Student: The target is a viral A-type inclusion protein from Hymenobacteraceae: MVGLCACLGCDRGNTVKVEKAPEKTRIDLLKDEVMAKHDSAMAKYGELYIERKRLSQQADSVPESNAALKEKYGESILALIKADDAMMQWMRSYQAPDSLSEDAALQYLQKEKQEIEVIQQQIKTSLAKAKALNLPKK

The starting antibody Fv is: VH: QVQLVQSGAEVKKPGASVKVSCKASGYSSTDFIMHWVRQAPGQGLEWIGKIETEDDETHFNQKFEDRATLTVDRSTSTVYMELSSLRSEDTAVYYCAKTEYVYLKYWGQGTTVTVSS VL: DIQMTQSPSSLSASVGDRVTITCRTSGNIRNFLAWYQQKPGKAPKLLIYNAFKLADAVPSRFSGSGSGTDYTLTISSLQPEDFATYYCQHVFVPPLTFGGGTKVEIK

Co-folded model of the target and the binder:
Amino acid sequence: MVGLCACLGCDRGNTVKVEKAPEKTRIDLLKDEVMAKHDSAMAKYGELYIERKRLSQQADSVPESNAALKEKYGESILALIKADDAMMQWMRSYQAPDSLSEDAALQYLQKEKQEIEVIQQQIKTSLAKAKALNLPKK
Amino acid sequence: QVQLVQSGAEVKKPGASVKVSCKASGYSSTDFIMHWVRQAPGQGLEWIGKIETEDDETHFNQKFEDRATLTVDRSTSTVYMELSSLRSEDTAVYYCAKTEYVYLKYWGQGTTVTVSS
Amino acid sequence: DIQMTQSPSSLSASVGDRVTITCRTSGNIRNFLAWYQQKPGKAPKLLIYNAFKLADAVPSRFSGSGSGTDYTLTISSLQPEDFATYYCQHVFVPPLTFGGGTKVEIK
């Protein structure tokens, strides 16, 4: 008795509440990348301070007659200080670009990502140099 | 918007291992830092370790270094913590936490691990 | 390893009181210190970072101060929702240890 609706169209009509997951903007993606790089660089930050203290203490024991070793200590300590300063200055100056146009925000974030990558390499390089330096056994 | 969802409660016998998962969502980079923290009943927070997913570098509290393993599946943004040679004093709630500016801003709901005979 | 000594371990105070919790470290952590609030059965919540900065949506009655090895969390006017356990943590060099916690009870 009930006629077939031929509901070839009956299921198509309406009806579906589709909750679309929020899409990440290009700005949001790049902000996440900058944050990931910041945190990766900062993971080694405390080591800069520890190595600087160690080298400073060891440098006090280098005889004045060994100018070459004194110079190596001074160069390594300076490299650690410069890496520390670069990281802290980046942290002080970085601001999420919430008030910039899309193009300006992307350019800013790309620049900041490049800067933090350079700082990360500077941290790694200065630490490697410091860790290779030790007093000779006498 | 970042969310961390952990696997469900575990009951284990002494000497067994447990593997807890922590899935991150709402964060688009596959590179992040995940920490693990535990809390025994009525006790304070205890840092277990962290994994940096960029290069799989790990750091542990020395107390756990020989028994804990941290791994990541980048395709699903899921970090795993495995603790082996379980003892009753390992009974605790285990938390994952993701950093923002190196501080533990986002926390999972916790996974209760009970170790008993 | 940097040791974190938190005091007091517990305190009881009335609504409206000023509450002060201290965290002392065995080495200089250069303000890489966080404070967390934890309510029973819940994960910790970040309250203060970088020793003095408020996390998102944290009421202004909370403040952090200190430097070097001595840090303080202050609640300027205690509210009923502030009963919880508070933890400090350093994020300077691994292991990234927590303080022992301070349980704040209202009344």

How does it sit?

Tutor: Structures and outcomes here are predictions, with no measurements behind them. Numbering is sequential along each chain; H: marks heavy, L: light, and target residues have no prefix. The Fv lies along a helical face, with CDR-H1 at Asp32, CDR-H2 pairing with Lys37 and Lys44, CDR-H3 around Asp39, and the light chain against Tyr45 and Tyr49.

Student: The first round puts phenylalanine in place of H:Gly26, whose backbone hydrogen-bonds to Lys24, and arginine in place of H:Ser28, which contacts Leu29 and Asp32. Does binding improve?

Tutor: No, predicted binding is on a par, so the start remains the running best. Phenylalanine packs against Ala21 and Pro22, perhaps offsetting lost hydrogen bonds to Lys24 and Asp32.

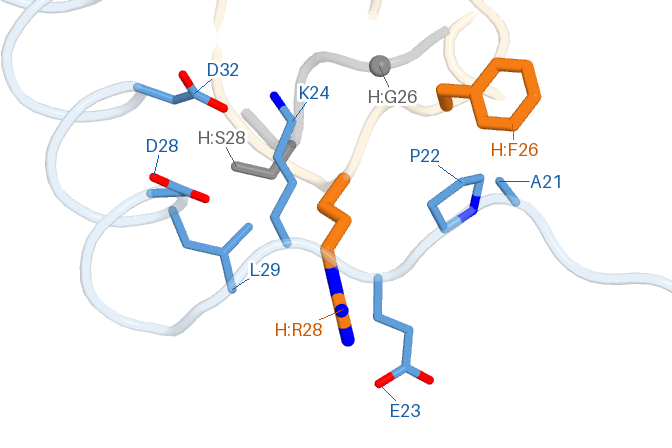
Phenylalanine at H:26 and arginine at H:28 near Pro22, Lys24 and Asp32, with old side chains gray, new ones orange and target residues blue. These views use one predicted model apiece and draw its polar contacts as dashes; some don't hold up in repeat predictions, and the text doesn't count them.

Student: Which way does binding move with glycine in place of H:Ser28 and asparagine in place of L:Lys53, which has no steady contact?

Tutor: Upward, in the prediction, and both carry forward. Glycine keeps the backbone bond to Asp32 and may help the loop settle. Asparagine makes no lasting contact.

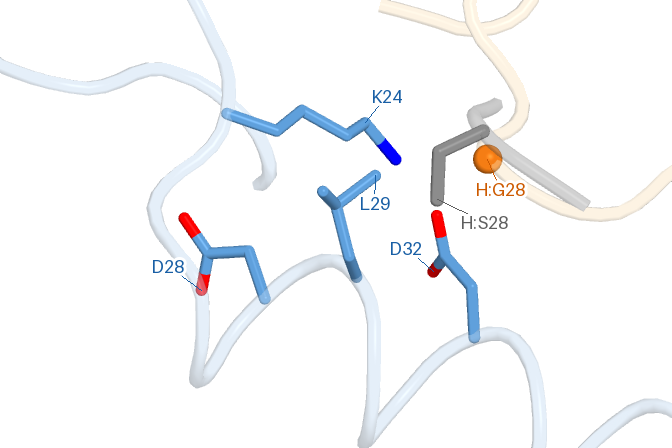
Glycine at H:28 near Leu29 and Asp32.

Student: Before I order proline in place of H:Gly26, glutamate in place of H:Gly28, and tyrosine in place of L:Phe92, which packs against Tyr45 and Tyr49, do they hurt?

Tutor: Yes, predicted binding suffers badly. The pose shifts, H:26 through H:28 lose their hold, and L:Tyr92 keeps only Tyr45. Proline may distort the loop, and Asp32 may repel glutamate.

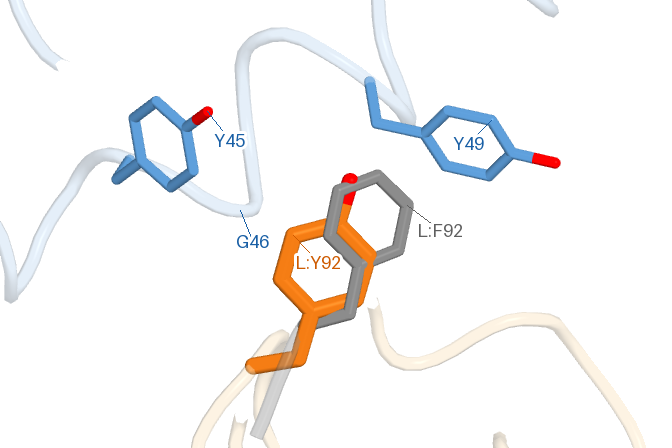
Tyrosine at L:92 near Tyr45 and Tyr49.

Student: H:Tyr27 packs against Asp32 and hydrogen-bonds to the backbone of Asp32 and Ala36. With lysine in its place, is the Fv a weaker or stronger partner?

Tutor: Much weaker, the model suggests. Lysine only grazes Lys24 and Asp32, the pose moves, and CDR-H3 loses bonds to Asp39. A flexible, charged side chain apparently anchors poorly here.

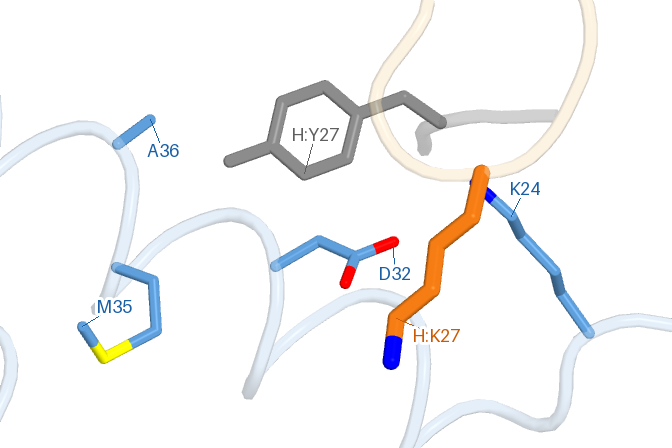
Lysine at H:27 near Lys24 and Asp32.

Student: Take threonine in place of H:Gly28, bonded to Asp32, and lysine in place of the noncontacting L:Asn53. Is that a poorer binder than the running best?

Tutor: Yes, poorer as modelled. Threonine meets Leu29 but loses the backbone bond, making it a likelier cause than lysine, which stays out of contact.

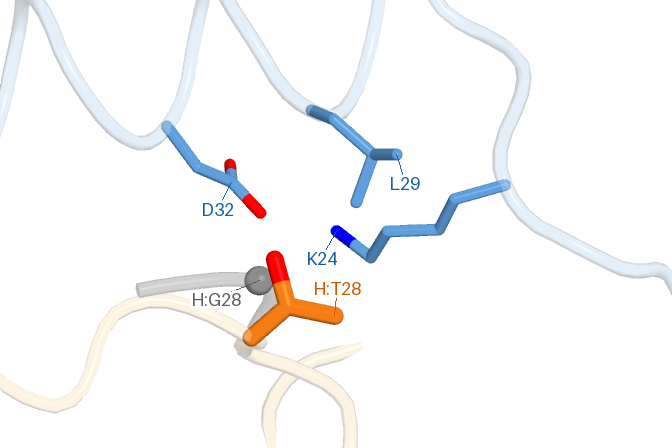
Threonine at H:28 near Leu29 and Asp32.

Student: Would that threonine, with lysine in place of H:Glu100, which brushes Asp39, leave binding unaffected?

Tutor: No, predicted binding drops. Threonine now hydrogen-bonds to Asp32, but H:Tyr27 loses its bond to Ala36. Lysine forms no salt bridge with Asp39.

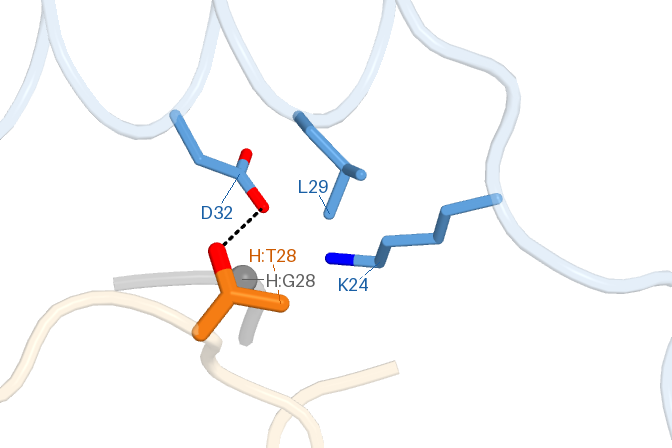
Threonine at H:28 beside Lys24, Leu29 and Asp32.

Student: Does lysine in place of H:His59, which grazes Glu47, improve binding?

Tutor: No, computed binding is level. Lysine also just grazes Glu47; nearby opposite charges need not pair.

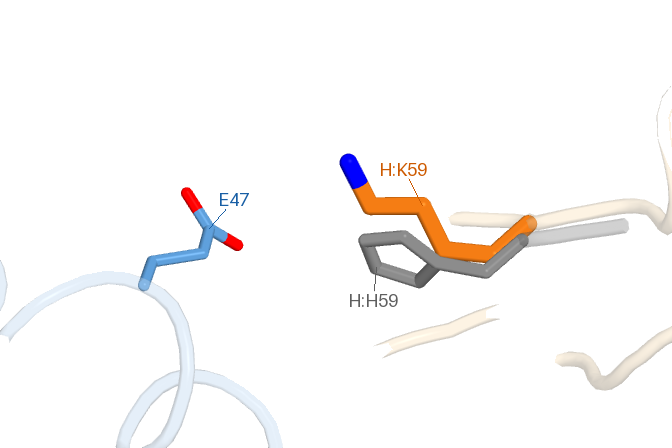
Lysine at H:59 near Glu47.

Student: H:Glu52 forms a salt bridge with Lys44, and L:Val93 rests on Gly46. Where does binding go with leucine and phenylalanine in their respective places?

Tutor: It is predicted to stay put. Leucine packs against Ala43 and phenylalanine adds Tyr49 and Ile50, possibly balancing the lost salt bridge and H:Glu54's lost bond to Gln120.

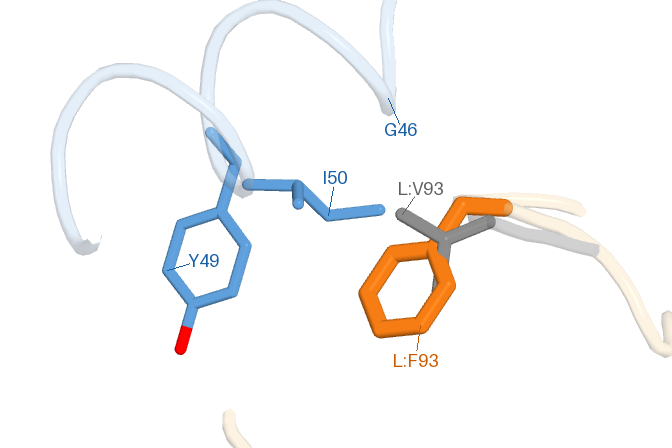
Phenylalanine at L:93 near Gly46, Tyr49 and Ile50.

Student: Does it hurt to put isoleucine in place of H:Asp31, which hardly reaches Ala36?

Tutor: No, it is predicted to help, and it joins the running best. Isoleucine packs against Ala36, whose methyl group probably suits a hydrophobic neighbor better than a carboxylate. H:Asp55 also gains a salt bridge with Lys44.

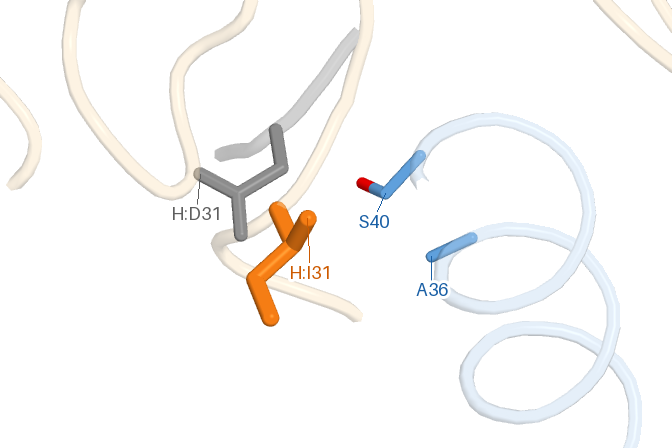
Isoleucine at H:31 near Ala36 and Ser40.

Student: This round puts glutamate in place of H:Thr99, bonded to Asp39; tryptophan in place of H:Tyr101, against Met35, His38 and Met91; and glutamine in place of L:Arg30, which binds Tyr45 and Asp84. Weaker or stronger?

Tutor: Stronger, by prediction, and all three stay. Tryptophan packs against Met35, His38, Trp90 and Tyr94, keeping the backbone bond to Asp39. Its broad ring plausibly outweighs glutamate's like charge beside Asp39 and arginine's lost bonds, though no substitution is isolated.

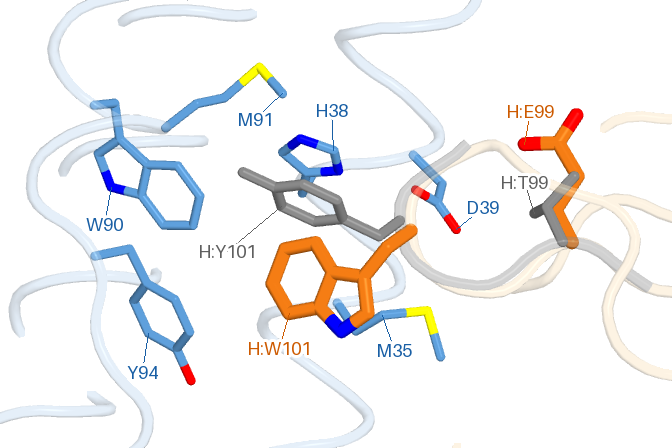
Tryptophan at H:101 and glutamate at H:99 near Met35, Asp39, Trp90 and Tyr94.

Student: Is binding poorer with leucine in place of H:Tyr27, now against Asp32 and Met35, and glutamate in place of L:Asn28, which skims Tyr49?

Tutor: No, it is modelled as equivalent, and neither is kept. Leucine loses tyrosine's contacts, but glutamate packs against Tyr49 and H:Ser29 against Glu33, which may compensate.

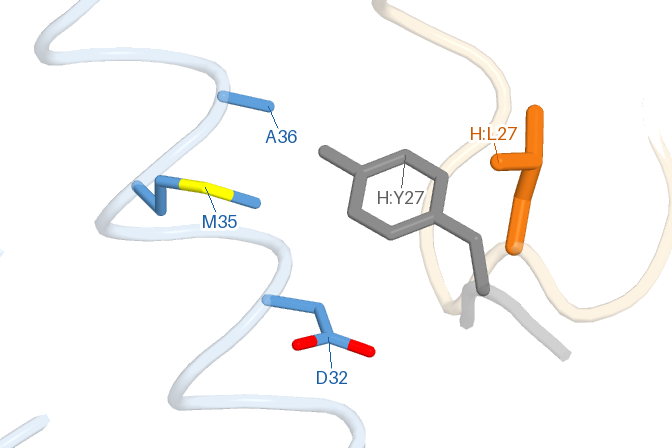
Leucine at H:27 near Asp32 and Met35.

Student: Is binding unaffected by phenylalanine in place of H:Tyr27 and threonine in place of H:Gly28, both hydrogen-bonded to Asp32?

Tutor: No, it is expected to fall. Phenylalanine, lacking the hydroxyl, holds no steady contact, and threonine lies against Lys24 and Leu29. Losing both Asp32 bonds probably loosens the loop.

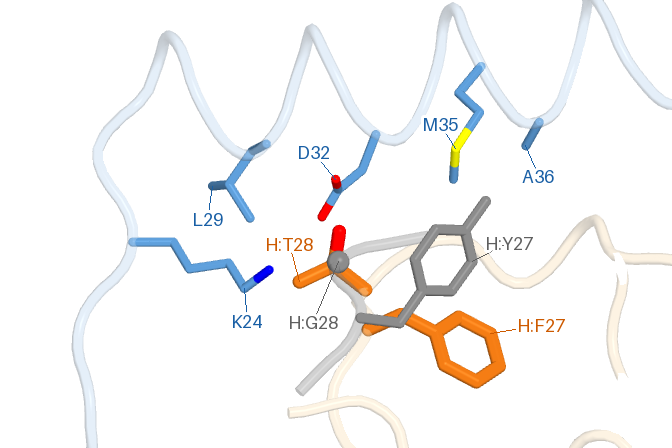
Phenylalanine at H:27 and threonine at H:28 near Lys24, Leu29 and Asp32.

Student: Consider tyrosine in place of H:Gly28; serine in place of H:Glu52, now just brushing Ala43; and leucine in place of H:Val102, which contacts Asp39 and Met42. Any improvement?

Tutor: No, predicted binding declines. Leucine keeps valine's contacts and serine skims Ser40. Tyrosine trades the Asp32 bond for Leu29 packing, a possible cause, though H:Glu54 also loses Gln120.

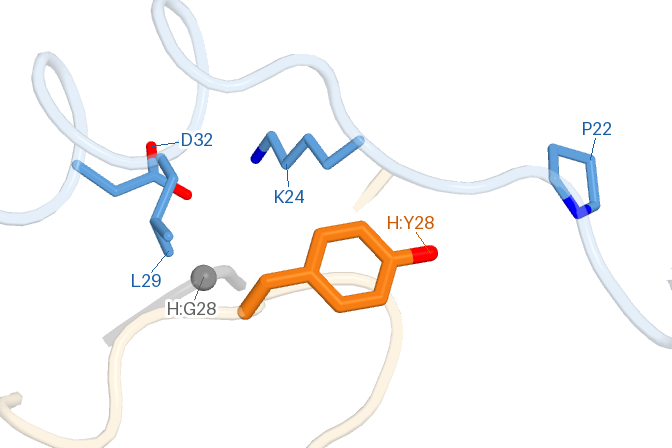
Tyrosine at H:28 near Leu29 and Asp32.

Student: Which direction with that same leucine at H:102, plus tyrosine in place of H:Ile33, which packs against Asp39?

Tutor: Downward, as computed. Tyrosine adds Ser40 and Ala43 and leucine adds His38, but H:Tyr27 releases Asp32 and Met35. Extra central bulk may pry that end away.

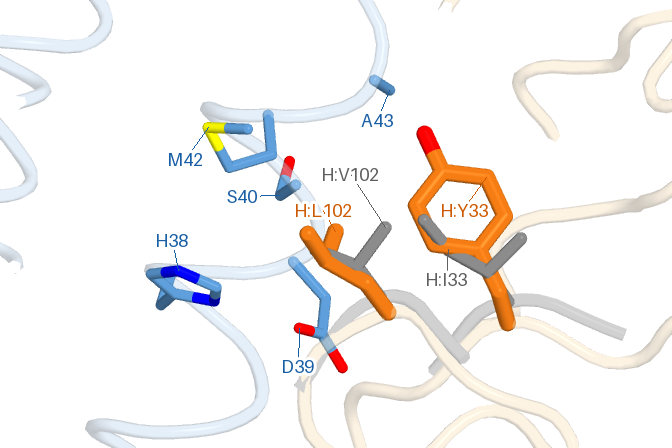
Tyrosine at H:33 and leucine at H:102 near His38, Asp39, Met42 and Ala43.

Student: Which design comes out best overall?

Tutor: The one carrying H:Gly28, H:Ile31, H:Glu99, H:Trp101, L:Gln30 and L:Asn53, predicted to bind far better than the start: VH: QVQLVQSGAEVKKPGASVKVSCKASGYGSTIFIMHWVRQAPGQGLEWIGKIETEDDETHFNQKFEDRATLTVDRSTSTVYMELSSLRSEDTAVYYCAKEEWVYLKYWGQGTTVTVSS VL: DIQMTQSPSSLSASVGDRVTITCRTSGNIQNFLAWYQQKPGKAPKLLIYNAFNLADAVPSRFSGSGSGTDYTLTISSLQPEDFATYYCQHVFVPPLTFGGGTKVEIK

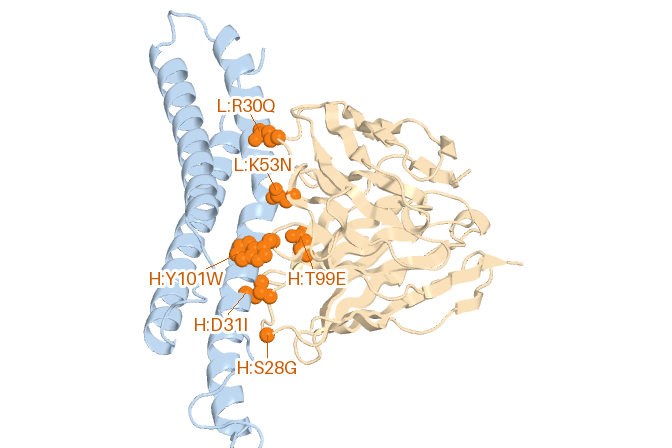
The final complex, target pale blue and binder pale orange, with changed side chains as orange spheres.

Student: What does this target want from a binder?

Tutor: The predictions favor tyrosine at H:27 and glycine at H:28 holding Asp32, a hydrophobic H:31 on Ala36, and a broad aromatic at H:101 reaching Trp90 and Tyr94. The best design also keeps backbone bonds from H:101 and H:102 to Asp39, glutamates at H:54 and H:57 facing Lys37 and Lys44, and phenylalanines at L:32 and L:92 against Tyr45. The predictions argue against lysine at H:27 and, less conclusively, against larger residues replacing H:Gly28 or enlarging H:33 and H:102 together. Extra contacts bring no predicted gain in variants that also lose their bonds to Asp32.